The surface this antibody covers is a patchwork of helices and loops, where charged side chains lie among leucines, prolines and aromatic rings. It belongs to a Pyrobaculum protein containing the LigA subunit domain of the extradiol ring-cleavage dioxygenase LigAB.

The target sequence, possibly one domain of that protein: MISRNDKFKIESLLRDFHLKPEVRERFKKEPDRVMQEYGIDPNYWPLLKEGRLRTLYQMGIHQLLLYHLAHVLGIKRDEYVRRINSPEY

The starting antibody Fv: VH: QVQLVQSGAEVKKPGSSVKVSCKASGGNFASMGLSWVRQAPGQGLEYLGYILVLANIVNYNEKFKGRVTITADKSTSTAYMELSSLRSEDTAVYYCARYRYPSIFSKKYDDVWGQGTMVTVSS VL: DVVMTQSPLSLPVTLGQPASISCRSSQSLTNSDGDTYLNWFQQRPGQSPRRLIYKGSKRDSGVPDRFSGSGSGTDFTLKISRVEAEDVGVYYCMQDYHFPRTFGQGTKLEIK

The predicted pose of the binder on its target:
């Protein structure tokens, strides 16, 4: 289970993908720097960059916020559904 | 750059257990997802399960009915697969493997396989 | 579980000639966007498997262009345009659309 602090940092970024278009666009160009600025532990960076939606959900990340990550990554509806229902994603 | 090195061959009796190790190097072990796959002699490949090291999230192929346990030790960068209640049909080469999928940040798929561990179950 | 069926199971080929391997799945592996979740692996004698093709038709890093994959839905084909001595081995299809991942039974390619 992810710590409350790490969960908060990740969810803050995902919420800002929706609320702050400039964060969304920066993430596409320099994802590591953006995640570092949000204080996200580098061990989580591959999960976010690869769109590991099922894994993030199982770690406790709020499902509605995972949709914002999918949008930033260009993960379309059918692929979103597949990932969220696949244990290896 | 990532390499997976597995423990050596084992000969086991029916009813016992075997624990195969898979040591990772050249990457960030904590962020890895590792799959376990086996291959009986003259047979095809069979998926056993998967671990995400960081979150300690494990998913098993139901076929093994709780006989498989997959774990990881971050301090030694080593994943383990333990198969209990061994039967002769469990004789196989056991592989650990890492798969990655492309994203907007990485267009290149990587797969990395361990060298395999022969487990022979005989009386 | 999704059943993957390969044919032929044994494929002797004359060096330099083409080879073709079929794989059929019991459920569709193609989503509504046209993405196909079918992979091809090669296992040379005494070696670990190596992925050749992912997403039905895309070659993995370092895979020669004589290897090509095609198909959608439930029917898939791996082709080798000109078989070389180093191509000897067993070829597996694998689906990763439905959990758990499942493999075909393998096709042993041999040089006549």
């Amino acid at each position: 289970m992810i710590s409350r602090n790490d969960k908060f940092k990740i969810e803050s970024l995902l919420r800002d993908f929706h609320l702050k278009p400039e964060v969304r666009e920066r993430f596409k160009k320099e994802p590591d720097r953006v995640m570092q600025e949000y204080g996200i532990d580098p061990n989580y960076w591959p999960l976010l960059k690869e769109g590991r939606l099922r894994t993030l959900y199982q770690m406790g990340i709020h499902q509605l916020l995972l949709y914002h990550l999918a949008h930033v990554l260009g993960i379309k509806r059918d692929e979103y559904v597949r990932r969220i229902n696949s244990p290896e994603y | 750059q990532v390499q997976l090195v597995q423990s050596g061959a084992e000969v086991k009796k029916p009813g016992s257990s075997v624990k195969v190790s898979c040591k990772a190097s050249g990457g960030n072990f904590a962020s890895m997802g590792l799959s376990w796959v086996r291959q009986a002699p003259g047979q095809g490949l069979e998926y056993l399960g998967y671990i995400l090291v960081l979150a300690n999230i494990v998913n098993y192929n139901e076929k093994f009915k709780g006989r498989v346990t997959i774990t990881a030790d971050k301090s030694t960068s080593t994943a383990y697969m333990e198969l209990s209640s061994l039967r002769s049909e469990d004789t196989a080469v056991y592989y650990c493997a890492r798969y990655r999928y492309p994203s907007i940040f990485s267009k290149k798929y990587d797969d990395v396989w361990g060298q395999g561990t022969m487990v022979t179950v005989s009386s | 579980d999704v059943v993957m069926t390969q044919s032929p199971l044994s494929l002797p080929v004359t060096l330099g000639q083409p080879a073709s391997i079929s794989c059929r799945s019991s459920q569709s592996l193609t989503n509504s966007d046209g993405d196909t979740y079918l992979n091809w692996f090669q296992q040379r004698p005494g070696q670990s498997p190596r992925r050749l093709i992912y997403k039905g038709s895309k070659r993995d890093s370092g895979v020669p262009d004589r290897f090509s994959g095609s198909g959608s839905g439930t029917d898939f084909t791996l082709k080798i345009s000109r078989v070389e001595a180093e191509d000897v081995g067993v070829y597996y299809c694998m689906q990763d659309y439905h959990f758990p991942r499942t493999f075909g039974q393998g096709t042993k390619l041999e040089i006549k």

Binder residues carry the label HC (heavy chain) or LC (light chain), and unlabelled residues are the target's. Numbering runs sequentially along each chain. Every structure and outcome here is computed by a model, so the effects are plausible but have not been checked by experiment. Each step alters the reference, the best design so far, and its changes are kept only if it ranks better.

What happens if we change HC serine 31 to histidine and HC serine 103 to glutamine?

Prediction: The design ranks far worse. In the reference, HC Ser31 rests against Pro46, and HC Ser103 hydrogen-bonds to the backbone of Lys49. Larger side chains may fit poorly, but the new complex cannot be placed reliably, and neither change can be blamed alone.

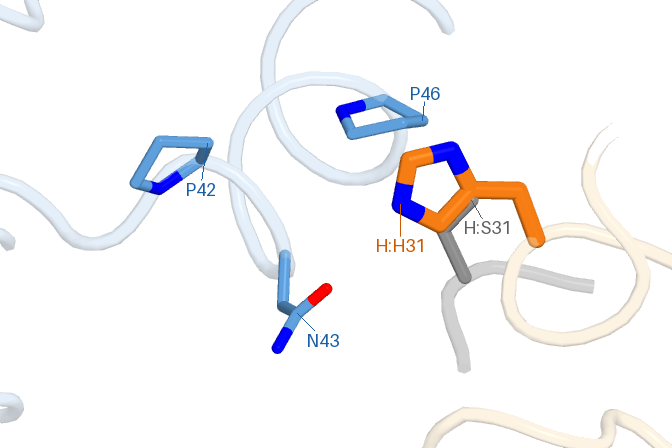
HC serine 31 to histidine near Pro42, Asn43 and Pro46, with the old side chain gray, the new one orange and target residues blue. Here and below, any dashes link polar atoms that lie close in one sampled model; a bond that most other predictions lack is treated as absent in the text.

How does LC tyrosine 37 to aspartate fare?

Prediction: It is expected to reduce affinity. The tyrosine hydrogen-bonds to Glu79 and lies against both Glu79 and Arg82. A short acid would plausibly lose that packing and repel Glu79, though the modelled pose is too uncertain to tell.

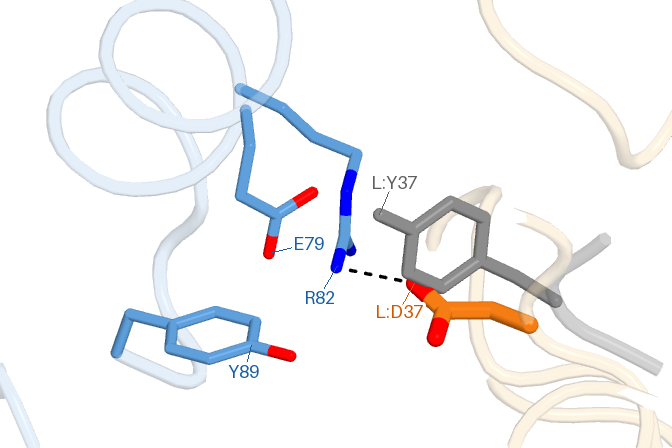
LC tyrosine 37 to aspartate, with Glu79, Arg82 and Tyr89.

What about HC tyrosine 101 to proline?

Prediction: This ranks better and becomes the reference. Proline touches Tyr89, as tyrosine does, while its neighbours gain contacts: the backbone of HC Tyr99 hydrogen-bonds to target Arg52, and HC Arg100 meets Glu50. Proline restricts the backbone, so it may hold this third heavy-chain loop in a shape that suits the surface.

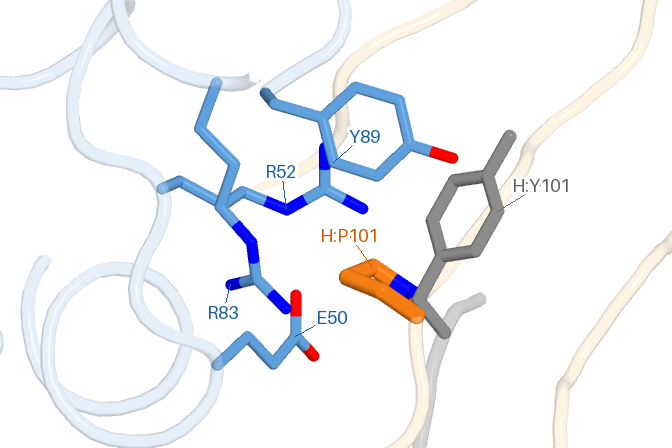
HC tyrosine 101 to proline, with target Glu50, Arg52 and Tyr89.

What follows from HC tyrosine 50 to lysine together with LC arginine 101 to tyrosine?

Prediction: The pair is inferior by the score. The salt bridge to Glu88 passes from LC Arg101 to HC Lys50, and LC Tyr101 offers Glu88 a hydrogen bond instead. However, the ring of HC Tyr50 no longer covers Pro87, and nearby packing is reshuffled. Keeping a positive charge beside Glu88 is apparently not enough.

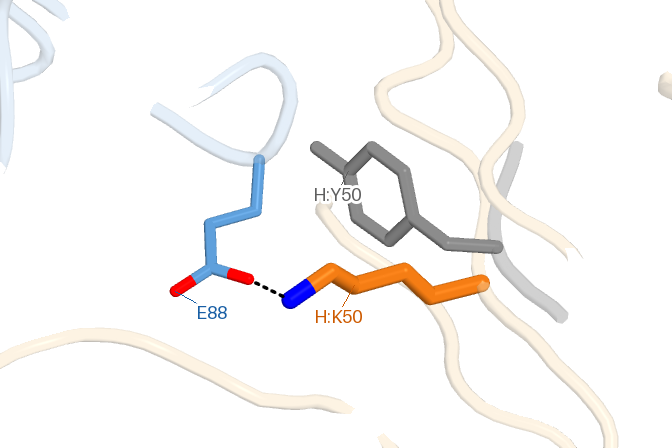
HC tyrosine 50 to lysine beside Glu88, with the old binder laid onto the new pose.

And if we change HC glycine 33 to alanine and HC leucine 52 to arginine?

Prediction: Predicted binding is stronger, and both changes enter the reference. HC position 33 makes no lasting target contact either way. HC Leu52 touches Thr55 and Met59, whereas the arginine reaches Leu47, Thr55 and target Arg52, and hydrogen-bonds to Thr55. HC Tyr50 also gains a hydrogen bond to the Pro87 backbone. These bonds may outweigh the repulsion between the two arginines, although the alanine could contribute indirectly.

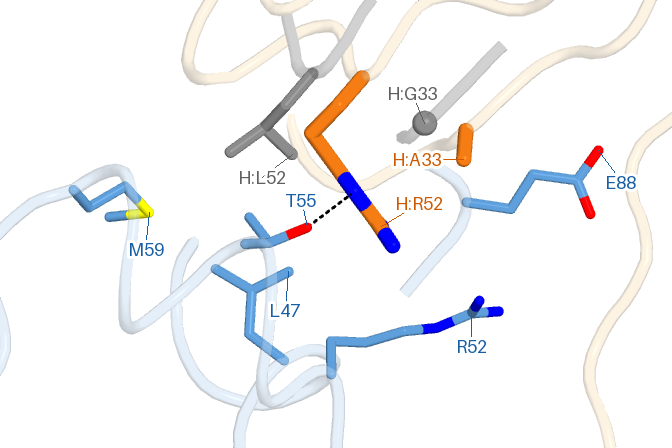
HC leucine 52 to arginine and HC glycine 33 to alanine, with target Leu47, Arg52, Thr55 and Met59.

What does HC serine 103 to glutamate do?

Prediction: It is predicted to be deleterious. The serine only grazes Lys49, while the glutamate presses against Glu50, acid against acid. Repulsion may shift the loop, since HC Tyr99 loses its bond to target Arg52 and HC Pro101 leaves Tyr89.

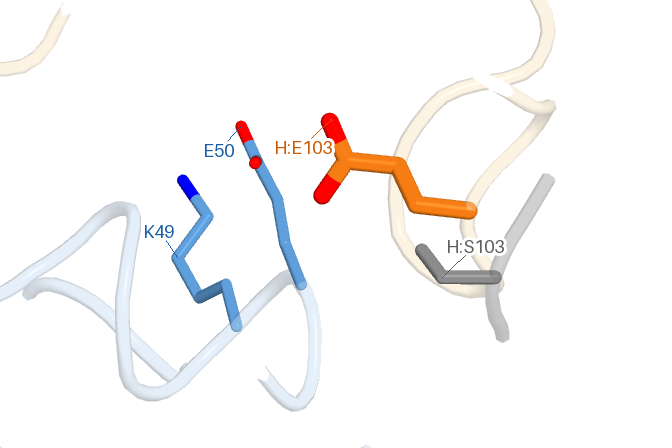
HC serine 103 to glutamate, with Lys49 and Glu50.

Where do HC alanine 30 to asparagine and LC asparagine 31 to aspartate take us?

Prediction: This step ranks worse. HC position 30 merely brushes Asn43 in both forms. LC Asp31 keeps the asparagine's contact with Asp78 but brings negative charge close to Asp78 and Glu79, which seems the likelier cause.

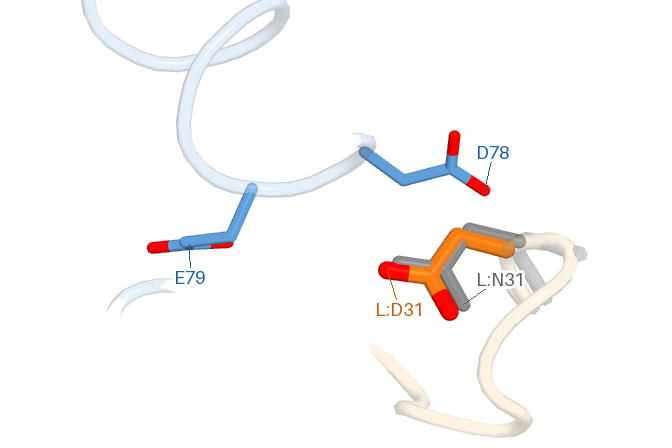
LC asparagine 31 to aspartate, with Asp78 and Glu79.

How does LC tyrosine 37 to tryptophan compare with the reference?

Prediction: Predicted binding is weaker. Tryptophan still lies against Glu79 and Arg82, but the hydrogen bond to Glu79 disappears. Taken with the aspartate result, this suggests that the site favors tyrosine's combination of ring and hydroxyl.

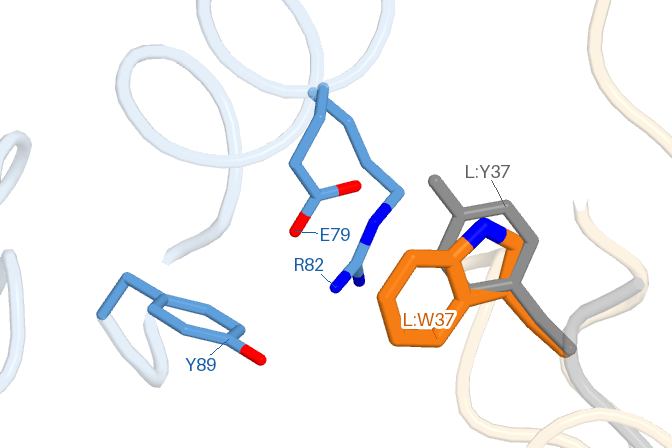
LC tyrosine 37 to tryptophan, with Glu79, Arg82 and Tyr89.

What comes of HC serine 31 to tyrosine?

Prediction: The change is expected to reduce affinity sharply. Serine sits against Asn43 and Pro46, while tyrosine contacts Asn43, Tyr44 and Leu47. Meanwhile HC Arg52 loses its packing against target Leu47, Arg52 and Thr55. The bulky ring appears to displace its neighbour, at a cost that new contacts elsewhere do not repay.

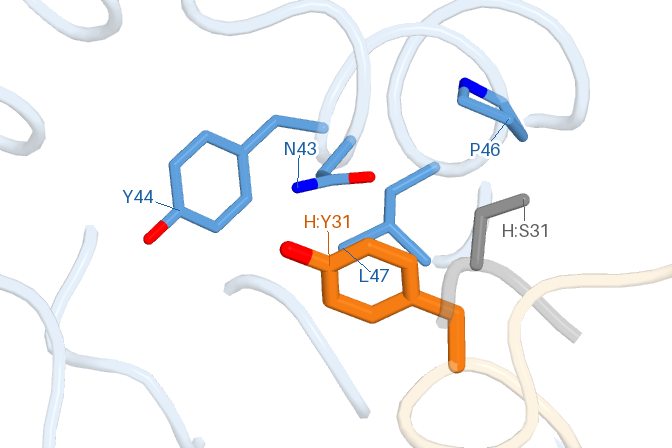
HC serine 31 to tyrosine, with Asn43, Tyr44, Pro46 and Leu47.

What if we combine HC alanine 55 to tryptophan with HC proline 101 to aspartate?

Prediction: The result is far inferior by the score. Tryptophan extends alanine's contact with Met59 to Met1, Ile2 and Tyr44. Aspartate hydrogen-bonds to Tyr89 but gives up proline's packing against target Arg52. The added contacts do not explain the decline; a looser loop or a crowded tryptophan might.

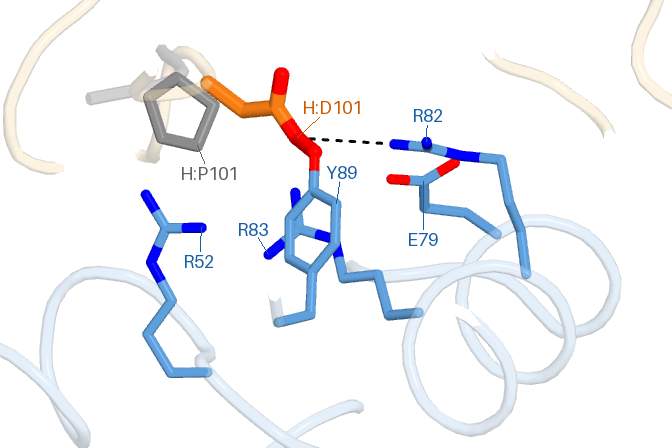
HC proline 101 to aspartate, with target Arg52, Arg82, Arg83 and Tyr89.

How about HC proline 101 to tyrosine, paired with LC asparagine 31 to aspartate?

Prediction: Predicted binding is much weaker. The tyrosine retains contact with target Arg52 and Tyr89 and adds a hydrogen bond to Glu88, but it lacks proline's rigidity. LC Asp31 again faces Asp78 and Glu79. Earlier steps suggest that both changes contribute.

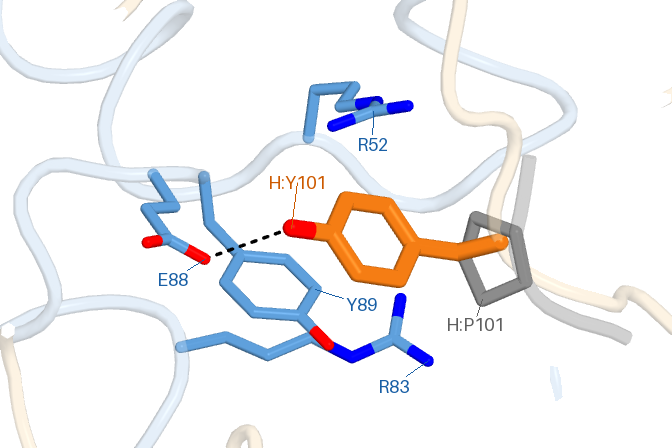
HC proline 101 to tyrosine, with target Arg52, Glu88 and Tyr89.

What is the effect of HC arginine 100 to proline with HC proline 101 to aspartate?

Prediction: Together they are predicted to be strongly deleterious. The salt bridge from HC Arg100 to Glu50 vanishes, and HC Pro100 finds no steady partner. HC Asp101 trades proline's packing for a salt bridge to target Arg52 and a hydrogen bond to Tyr89, while HC Tyr99 loses its backbone bond. Proline's benefit seems to depend on its exact place in the loop.

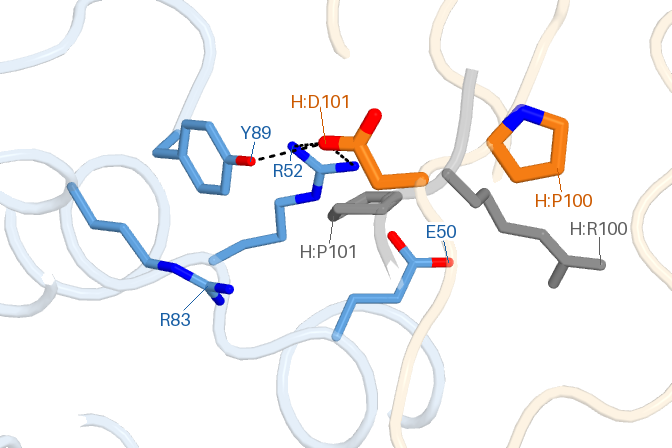
HC arginine 100 to proline and HC proline 101 to aspartate, with target Glu50, Arg52 and Tyr89.

What should we expect from HC isoleucine 104 to valine?

Prediction: The change is predicted to be neutral, so the reference keeps isoleucine. Both branched, hydrophobic side chains reach Leu73, and the extra carbon seems to matter little.

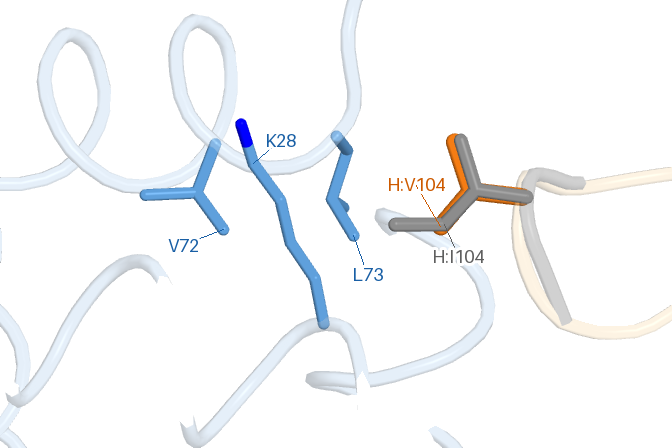
HC isoleucine 104 to valine, with Lys28, Val72 and Leu73.

What happens with HC arginine 52 to glutamate and HC serine 103 to threonine?

Prediction: The pair is expected to enhance affinity and joins the reference. HC Glu52 keeps the hydrogen bond to Thr55 and forms a salt bridge with target Arg52, replacing repulsion with attraction. HC Thr103 leans on Glu50, where serine only skims Lys49. Target Arg52 also exchanges a backbone hydrogen bond from HC Tyr99 for one from HC Ser31. The charge reversal is a tempting explanation, but this step does not isolate it.

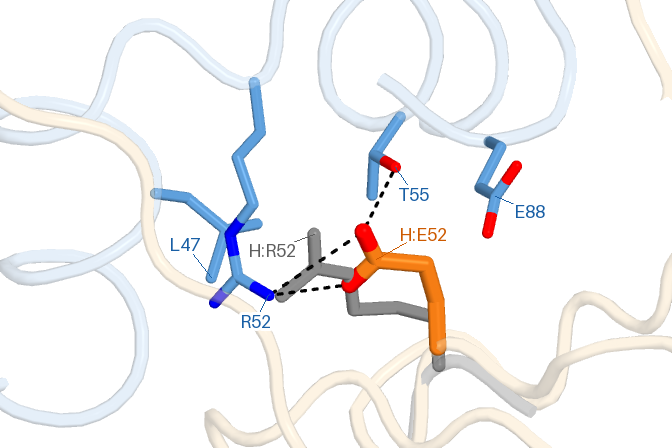
HC arginine 52 to glutamate, with target Leu47, Arg52 and Thr55.

How do HC isoleucine 57 to serine and LC tyrosine 37 to tryptophan fare together?

Prediction: They rank far worse. Isoleucine nestles against Met1, Thr55 and Gln58, whereas serine scarcely reaches Gln58. Tryptophan again forfeits the hydrogen bond to Glu79. The lost packing probably adds to the penalty seen for tryptophan alone.

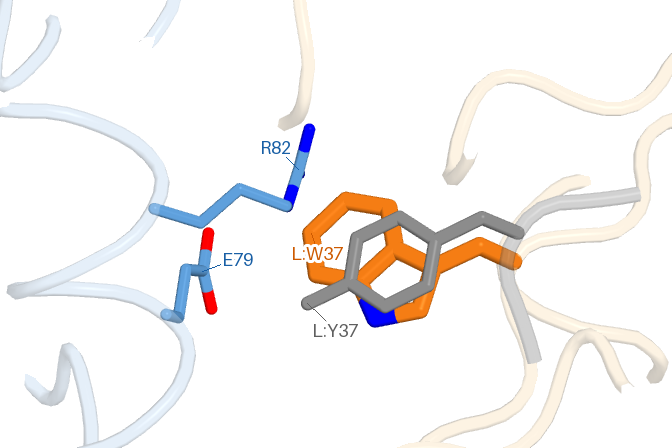
LC tyrosine 37 to tryptophan, with Glu79 and Arg82.

What about HC alanine 30 to serine with LC aspartate 96 to asparagine?

Prediction: The design ranks about the same, and the reference stands. HC position 30 stays at the fringe of Asn43. LC position 96 hydrogen-bonds to Arg82 through its backbone in both forms, which may explain why either side chain serves.

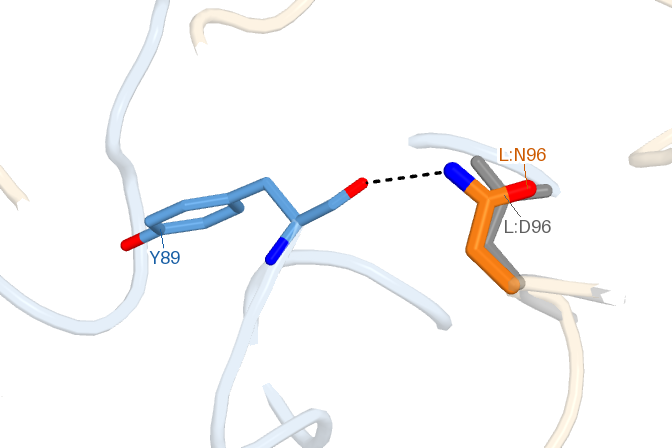
LC aspartate 96 to asparagine, with Tyr89.

The best design overall ranks far better than the start. It carries HC glycine 33 to alanine, HC leucine 52 to glutamate, HC tyrosine 101 to proline and HC serine 103 to threonine, and its interface is modelled with confidence.

Its sequence: VH: QVQLVQSGAEVKKPGSSVKVSCKASGGNFASMALSWVRQAPGQGLEYLGYIEVLANIVNYNEKFKGRVTITADKSTSTAYMELSSLRSEDTAVYYCARYRPPTIFSKKYDDVWGQGTMVTVSS VL: DVVMTQSPLSLPVTLGQPASISCRSSQSLTNSDGDTYLNWFQQRPGQSPRRLIYKGSKRDSGVPDRFSGSGSGTDFTLKISRVEAEDVGVYYCMQDYHFPRTFGQGTKLEIK

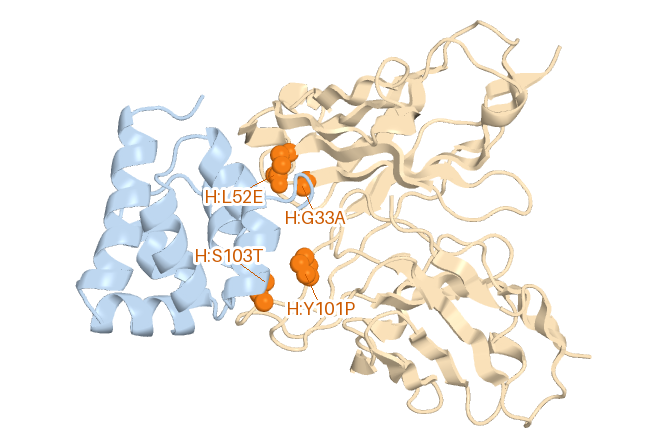
The whole final complex, with the target pale blue, the binder pale orange and side chains that differ from the start as orange spheres.

So what does this target want from a binder? The predictions favor proline at HC 101 against Tyr89, next to an arginine at HC 100 that pairs with Glu50. At HC 52 they favor a polar side chain that hydrogen-bonds to Thr55. The best design uses glutamate, which also pairs with target Arg52, accompanied by HC Ala33 and HC Thr103. They also favor keeping a small residue at HC 31, a sizeable hydrophobic one at HC 57, tyrosine at LC 37, and HC Tyr50 with LC Arg101 around Glu88. Either isoleucine or valine suits HC 104, while HC Phe105 covers Phe27, Lys28, Pro31 and Lys49 but is never varied.

The predictions discourage bulk at HC 31, removing the proline at HC 101, and adding acids that face the target's own, as at HC 103 beside Glu50 or at LC 31 and LC 37 near Asp78 and Glu79.